The target is nicotinate phosphoribosyltransferase from Enterobacterales.

Target sequence: MMNISGSLLCLSLRPTILTGYASSALTPEQVTVSNDNGKLDIRLSGPWREVILWEVPLLAVISEMVHRYRSPQADVAQALDTLESKLVDFSALTAGLDMSRFHLMDFGTRRRFSREVQETIVKRLQQESWFVGTSNYDLARRLSLTPMGTQAHEWFQAHQQISPDLANSQRAALAAWLEEYPDQLGIALTDCITMDAFLRDFGVEFASRYQGLRHDSGDPVEWGEKAIAHYEKLGIDPQSKTLVFSDNLDLRKAVELYRHFSSRVQLSFGIGTRLTCDIPQVKPLNIVIKLVECNGKPVAKLSDSPGKNYLPR

Starting minibinder: GDDEVEDYFETFVDEVEGYINGGSDDAYDYFDDDFDDDDDDDLDDDPDLVRRVARNLLFVLLLYAAWRRRQ

Folding the sequences together gives this model.
């Protein structure tokens, strides 16, 4: 079960359902909305393949409703002006660098100020040689960009429930992904338990087949050094692998990581709120959908950052 | 208003259609996480906001159900 201000979502994983998803559609019965004594309660329930598709559209619409209510004066021109100012700073920070290995992706749908703001920001970034895609499929299709995505925490959390042994659930999730997407060398999410626990399960067979790893919590420099050291320990050239940095980034932080790692590993940077909801005097809405139950059993996420751990009750 | 809900509905359909019709084998059944998930925003501090969001979202979902039946 995913939770928005108390909502719960139950997912059921069946790999063969994934091959038919293009013919399936979301059903409204999967979503309930109520005002429980002044608390917004939104619940998503159903097969994981179907209900995970609700997350981004729901959060995007809810975020836009809240942003327009709280900040009715904000507009697209202010968002674009802020971006242009950041691009001036970016040009200064990157003067003299070889930027041929710098790759930026838009990950900003969930907490965008509005649909119009995200579209304007992405259209502007398209002019930059280092901008490579968006996680927004509608926008990618309309603008002829590459749709970008990685594994979700819910994939690993759901496998905690279907595995007969919790200690093997992460390996089961890693193996199931490769079975489902055999021709697409994936980027593995590393923080559903901890990076150290992930690396113990990420042996040479997985490490050889996966295209790379994604950072989403904890100190990114420490994480990246652990990732590179792990590939070296396994005899895998880190230059053949991609590290995706996606946690609380802005352009300045992306440049700092680029300077640190670019000679040793391939890199991509996902920026969300700091692209699509960076407007003067606007506070971006910070809500998430959390998987809290699968097959009637609680699931848990432990992360490498303080305050990002979720323990089922 | 009614125009406000229809705008949100149009946005919702476009996003859902994008994910459903994203249409290639490299479209994962995987949503991107927002990359800043430290604190939940407390919508409960503003009961009028909660009522507005709940009502508008319910209407968006009802319009989506009607739209789905015509597809």
């Amino acid at each position: 079960m995913m939770n928005i201000s108390g909502s719960l979502l139950c997912l059921s994983l069946r790999p063969t359902i994934l091959t038919g998803y293009a013919s399936s559609a979301l059903t409204p019965e999967q979503v309930t909305v109520s005002n429980d004594n002044g608390k917004l309660d939104i619940r998503l329930s159903g097969p994981w393949r179907e209900v995970i598709l609700w997350e981004v559209p729901l959060l995007a619409v809810i975020s836009e409703m809240v942003h327009r209510y709280r900040s009715p004066q904000a507009d697209v021109a202010q968002a674009l002006d802020t971006l242009e100012s950041k691009l001036v700073d970016f040009s200064a920070l990157t003067a003299g660098l070889d930027m041929s290995r710098f790759h930026l992706m838009d990950f900003g749908t969930r907490r965008r100020f509005s649909r119009e703001v995200q579209e304007t920001i992405v259209k502007r970034l398209q002019q930059e040689s280092w901008f490579v895609g968006t996680s927004n499929y509608d926008l990618a299709r309309r603008l002829s960009l590459t749709p970008m995505g990685t594994q979700a925490h819910e994939w690993f959390q759901a496998h905690q429930q279907i595995s007969p042994d919790l200690a093997n659930s992460q390996r089961a999730a890693l193996a199931a992904w490769l079975e489902e997407y055999p021709d697409q060398l994936g980027i593995a999410l590393t923080d559903c338990i901890t990076m150290d626990a992930f690396l113990r399960d990420f042996g040479v067979e997985f490490a050889s087949r996966y295209q790379g790893l994604r950072h989403d919590s904890g100190d990114p420099v420490e994480w990246g050094e652990k990732a590179i050291a792990h590939y070296e320990k396994l005899g895998i050239d880190p230059q053949s692998k991609t590290l995706v940095f996606s946690d609380n980034l802005d352009l300045r932080k992306a440049v700092e990581l680029y300077r640190h790692f670019s000679s040793r590993v391939q890199l991509s940077f996902g920026i969300g709120t700091r692209l699509t909801c960076d407007i003067p005097q606007v506070k971006p809405l910070n809500i998430v959908i959390k998987l809290v139950e699968c097959n009637g059993k609680p699931v848990a996420k432990l992360s490498d950052s303080p305050g990002k751990n979720y323990l089922p009750r | 208003g009614d125009d406000e809900v229809e705008d949100y509905f149009e946005t919702f359909v476009d996003e859902v259609e994008g994910y459903i019709n994203g249409g290639s084998d490299d479209a994962y059944d995987y949503f991107d996480d927002d990359f800043d998930d430290d604190d939940d925003d407390d919508l409960d501090d503003d009961p009028d906001l909660v009522r507005r969001v709940a009502r508008n979202l319910l209407f968006v979902l009802l319009l989506y159900a009607a739209w789905r039946r015509r597809q």

Every structure and binding effect described here is computed rather than measured.

The first step changes the binder's glutamate 15 to leucine and aspartate 25 to arginine. On the target, Glu15 touches Pro57, pairs with Arg112 and hydrogen-bonds to Asn136, but lies near the like-charged Asp138; Asp25 has no steady partner. The mutations are predicted to improve binding, and this design becomes the current lead. In a shifted pose, Leu15 rests against the target's Pro57 and Thr109, while Arg25 grazes Leu18 and Thr19. Nonpolar contact and relief of repulsion may outweigh the lost salt bridge, though neither mutation is tested alone.

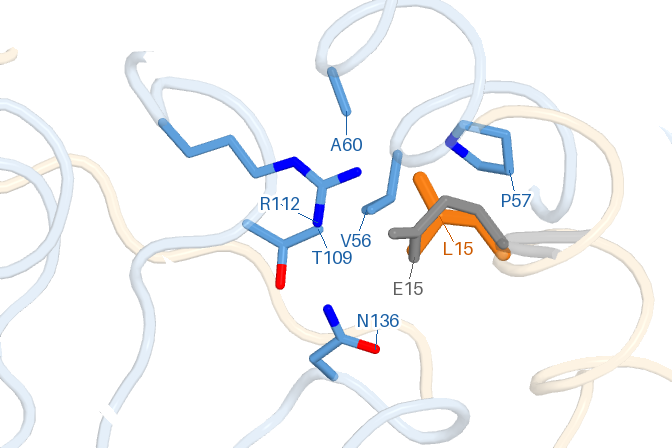
Glutamate 15 to leucine, with the old side chain gray, the new one orange, and target residues including Pro57, Thr109 and Arg112 blue. These views use one predicted model apiece and draw its polar contacts as dashes; the text follows the consensus of the predictions, so the two can differ.

Next come phenylalanine 35 to aspartate and leucine 43 to methionine. These loop residues respectively brush the target's Arg111 and lean on its Val66. Predicted binding is essentially unchanged, so neither is kept. Asp35 remains peripheral, while Met43 reaches further target residues, including Leu40 and Leu285. The pose shifts and hydrogen bonds disappear elsewhere, perhaps cancelling any gain.

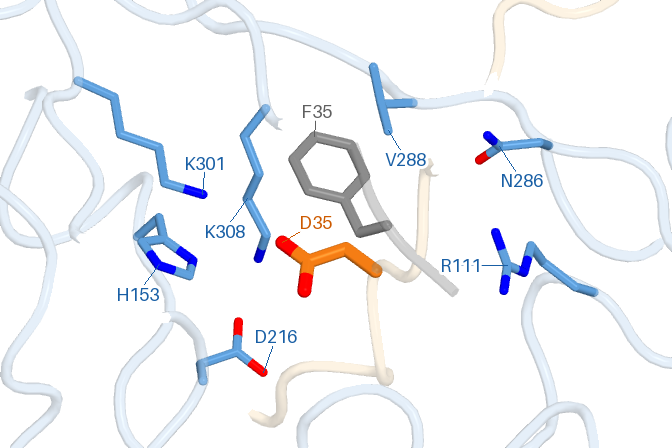
Phenylalanine 35 to aspartate, shown with the target's Arg111, His153 and Asp216.

The third step combines valine 16 to aspartate, serine 24 to methionine and leucine 61 to valine. Val16 meets the target's Leu26 and Pro57, Ser24 skims Tyr137, Tyr181 and Leu185, and Leu61 lies against Val31 and Trp54. The set is computed to be unfavorable and is discarded. Met24 settles on the target's Tyr137, but Asp16 and Val61 make only faint contact as the pose moves. A charge at one greasy site and a shorter side chain at another plausibly weaken the packing.

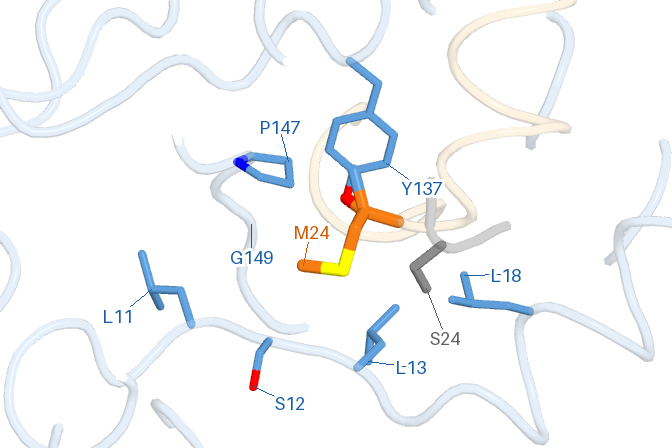
Serine 24 to methionine, with the target's Leu11, Leu18 and Tyr137.

Glycine 22 to tyrosine is then paired with tyrosine 30 to aspartate. Gly22 has no lasting contact, and Tyr30 sits against the target's Glu55. Together they are predicted to boost binding and are carried forward. Tyr22 packs against the target's Arg141, while Asp30 hydrogen-bonds to His153 and, through its own backbone, to Arg214. These additions may compensate for placing an acid near the target's Glu55 and Glu154.

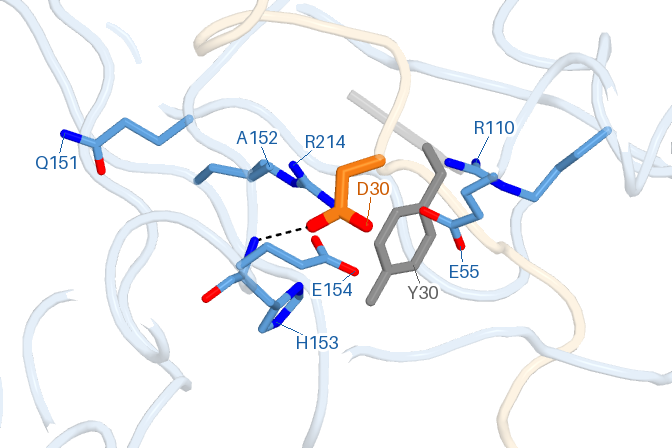
Tyrosine 30 to aspartate among the target's Glu55, His153, Glu154 and Arg214.

The following step makes aspartate 29 to alanine and aspartate 44 to asparagine. Asp29 forms a salt bridge with the target's Arg110 and a hydrogen bond with Ser135; Asp44 pairs with Lys39. The computed effect is neutral, and the current lead stands. Ala29 now touches the target's Gly149, and Asn44 trades its salt bridge for a hydrogen bond to the backbone of Leu40. New contacts in a shifted pose may offset the missing charge pairs.

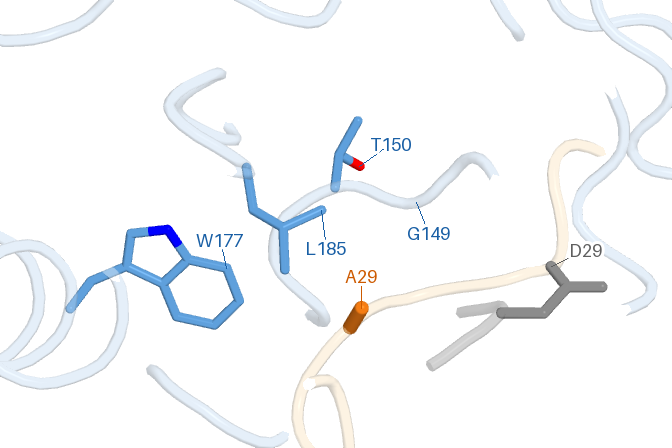
Aspartate 29 to alanine near the target's Gly149 and Thr150, with the old binder overlaid on the new pose.

Tyrosine 22 to serine, arginine 25 to methionine and aspartate 44 to tryptophan follow. On the target, Tyr22 contacts Arg141, Arg25 contacts Tyr21 and Leu53, and Asp44 pairs with Lys39. Binding is predicted to stay about the same, and none is adopted. Ser22 meets the target's Tyr137, Met25 retains Leu53, and Trp44 reaches Leu40, Ile62, Val66 and Ile287. That hydrophobic burial possibly balances the contacts surrendered.

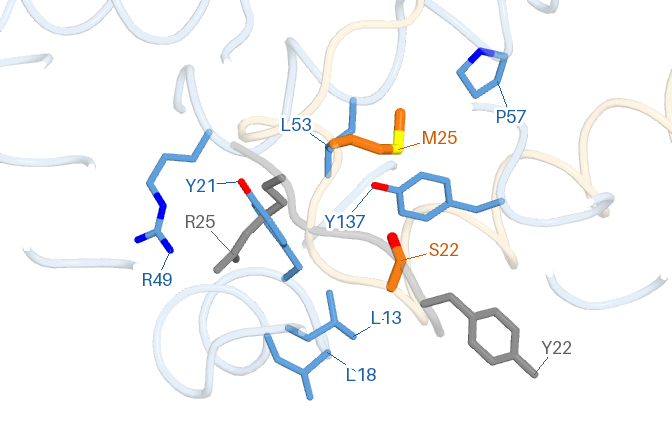
Arginine 25 to methionine and tyrosine 22 to serine, with the target's Tyr21, Leu53 and Tyr137.

Aspartate 26 to tyrosine comes next, again with aspartate 44 to asparagine. Asp26 pairs with the target's Arg49, hydrogen-bonds to Tyr181 and lies against Trp155 and Trp177, close to the acidic Glu180. Asp44 still pairs with Lys39. The pair is computed to make little difference and is set aside. Tyr26 keeps the target's tryptophans, and Asn44 again bonds to the Leu40 backbone. Escaping repulsion from Glu180 may repay the lost polar bonds.

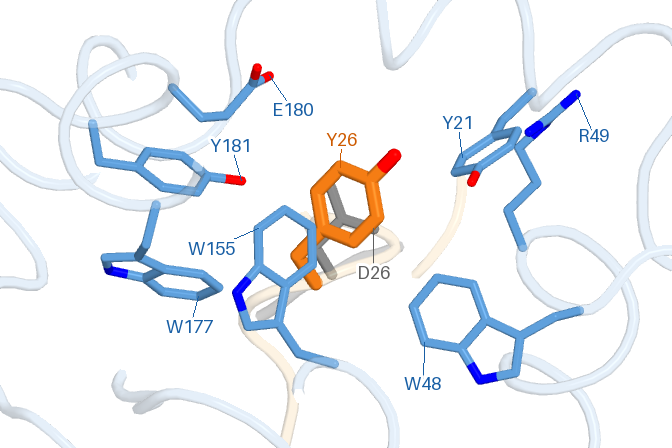
Aspartate 26 to tyrosine beside the target's Arg49, Trp155, Trp177 and Glu180.

The eighth step tries phenylalanine 35 to tyrosine and aspartate 44 to glutamate. Phe35 now only grazes the target's Lys308, while Asp44 has its Lys39 salt bridge. Predicted binding holds level, leaving the current lead in place. Tyr35 packs against the target's Thr273, Arg274 and Pro284 and hydrogen-bonds to Arg274. Glu44 touches Lys39 without the salt bridge, so gain and loss may cancel.

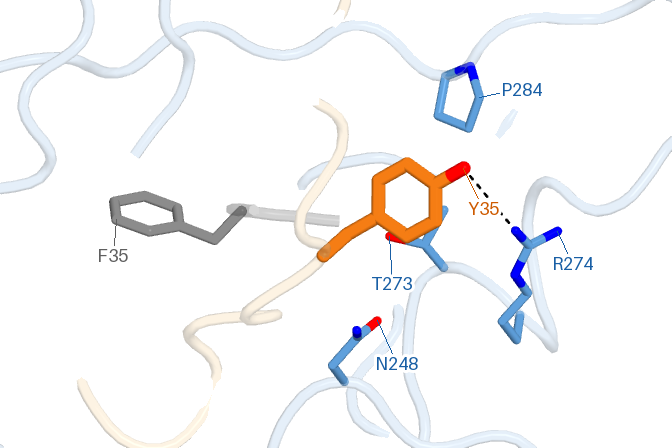
Phenylalanine 35 to tyrosine near the target's Thr273, Arg274 and Pro284, with the old binder superposed on the new pose.

Glycine 23 to serine, serine 24 to leucine and aspartate 32 to serine are then introduced together. Gly23 lightly touches the target's Leu11, Leu18 and Tyr137, Ser24 hydrogen-bonds to Tyr181, and Asp32 skirts Arg110 and Arg111. This combination is predicted to impair binding and is dropped. Ser23 finds no stable partner, Leu24 swaps the hydrogen bond for packing on the target's Tyr137 and Leu185, and the Ser32 backbone bonds to Asp216. The loop may need glycine's flexibility or a small residue at 24, but the effects cannot be separated.

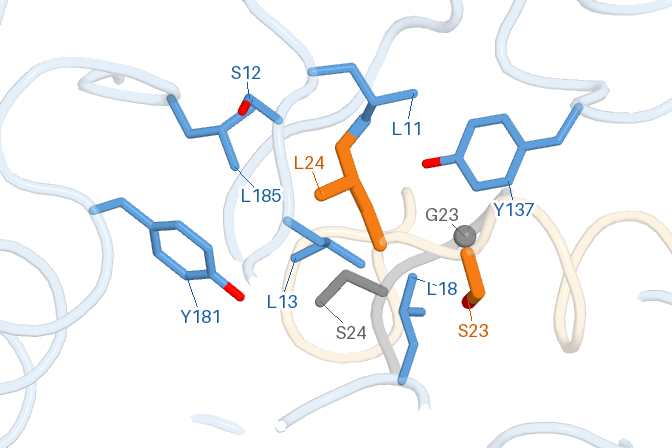
Serine 24 to leucine and glycine 23 to serine, with the target's Tyr137, Tyr181 and Leu185.

Another step changes arginine 25 to glutamate and alanine 65 to leucine. Arg25 lies along the target's Tyr21 and Leu53, and Ala65 against Pro28. The mutations are predicted to diminish binding, so both are left behind. Leu65 gains no new partner, Glu25 merely brushes the target's Tyr181, and neighboring loop residues lose contacts. Since methionine was tolerated at 25 alongside other mutations, lost packing or added negative charge seems a likelier cause than a strict need for arginine.

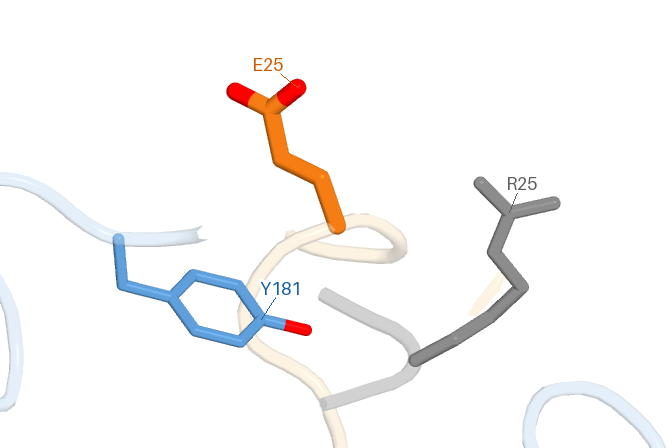
Arginine 25 to glutamate near the target's Tyr181, with the old binder laid over the new pose.

Phenylalanine 31 to tyrosine accompanies valine 53 to isoleucine. Phe31 sits among the target's Phe107, Thr150, Arg214 and Ser246, and Val53 among Leu40, Ile62 and Met65. No appreciable change in binding is predicted, and the current lead remains. Tyr31 adds a hydrogen bond to the target's Thr150, while Ile53 keeps the same neighbors. Both sites appear to tolerate a slightly larger side chain of similar character.

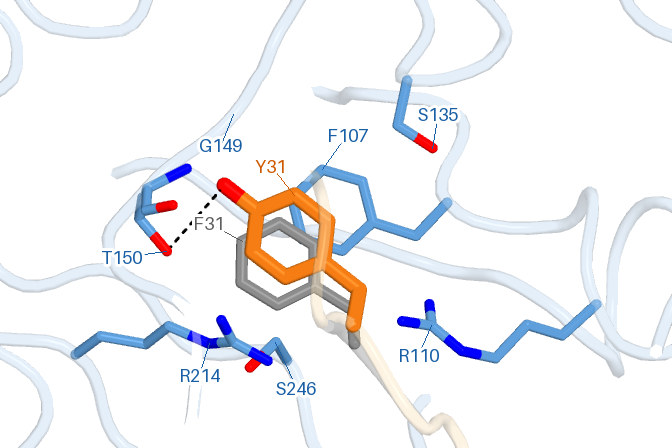
Phenylalanine 31 to tyrosine amid the target's Phe107, Thr150 and Arg214.

The twelfth step joins phenylalanine 12 to leucine, aspartate 44 to asparagine and alanine 54 to valine. Phe12 covers the target's Trp54, Pro57 and Val61, Asp44 pairs with Lys39, and Ala54 scarcely reaches Val33, Asn35 and Leu40. The result is computed to be favorable and becomes the current lead. Leu12 retains the target's Trp54, Asn44 bonds to the Leu40 backbone, and Val54 packs along Val33, Ser34 and Asn35. Valine may fill space that alanine left open. Asn44 brought no net gain in earlier combinations, which points tentatively to the other mutations.

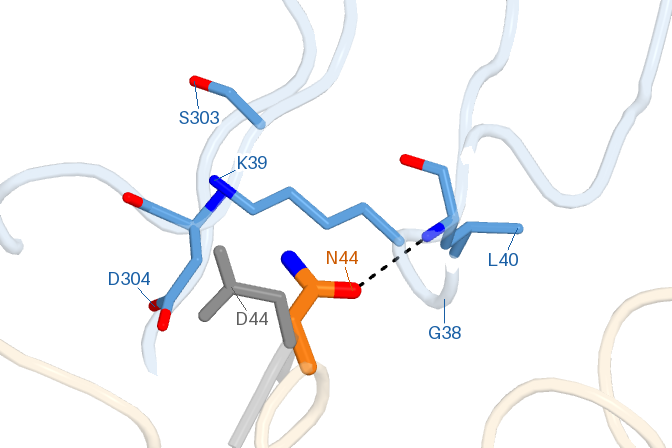
Aspartate 44 to asparagine beside the target's Gly38, Lys39 and Leu40.

Threonine 11 to glutamate, isoleucine 20 to alanine and leucine 58 to glutamine come next. Thr11 contacts the target's Val61, Ile20 contacts Ala22, and Leu58 grazes Val33. Their computed effect on binding is negligible, and they are not retained. Glu11 gains a salt bridge to the target's Arg112 but approaches Glu64, Ala20 loosens its contact, and Gln58 bonds to the Val33 backbone. The opposing effects probably even out.

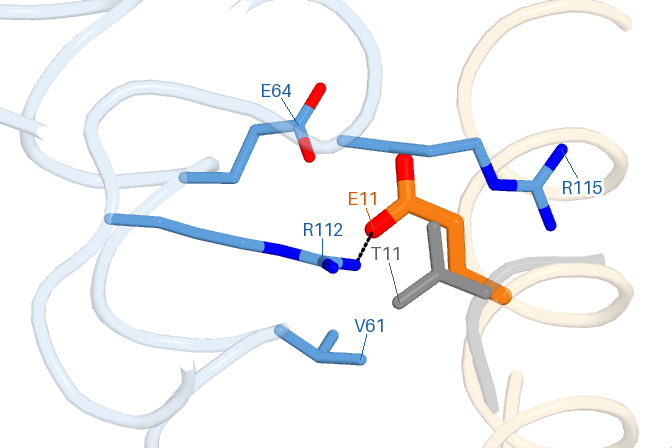
Threonine 11 to glutamate with the target's Val61, Glu64, Arg112 and Arg115.

Aspartate 26 to tyrosine and phenylalanine 35 to tyrosine then return as a pair. Asp26 keeps its bonds to the target's Arg49 and Tyr181, and Phe35 now rests on Asn286. Predicted binding is much the same, so the current lead is unchanged. Tyr26 moves to the target's Tyr137 and Leu185, and Tyr35 adds Val288. Both rings sit differently than in earlier steps, suggesting that neither has a strongly preferred site.

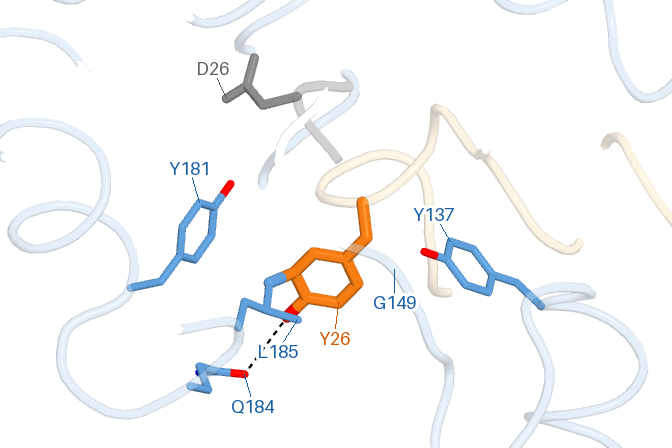
Aspartate 26 to tyrosine near the target's Tyr137, Tyr181 and Leu185, with the old binder overlaid on the new pose.

The best design comes from the twelfth step and carries Leu12, Leu15, Tyr22, Arg25, Asp30, Asn44 and Val54. It is predicted to bind far better than the start, with a confidently modelled interface.

Final minibinder: GDDEVEDYFETLVDLVEGYINYGSRDAYDDFDDDFDDDDDDDLNDDPDLVRRVVRNLLFVLLLYAAWRRRQ

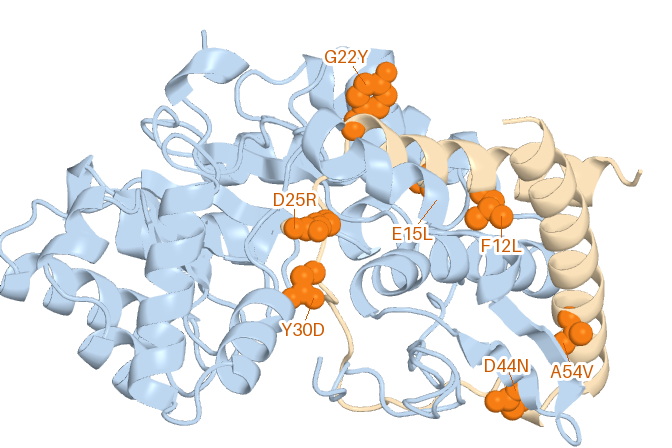
The final complex, with the target pale blue, the binder pale orange and the mutated side chains as orange spheres.

The predictions favor nonpolar side chains along both binder helices. Positions 12, 15, 16 and 19 cover the target's Leu26, Trp54 and Pro57, while 53, 54, 57 and 61 cover Val31, Val33, Leu40 and Met65. In the connecting loop, the favored design has a small polar residue at 24, a long side chain at 25, an aspartate at 30 bonding to the target's His153, and an aromatic ring at 31. Positions 26, 35 and 44 accept varied chemistry. Although each was tested only in combination, the predictions argue against an acid at 16 or 25, a shorter side chain at 61, and bulky replacements at 24.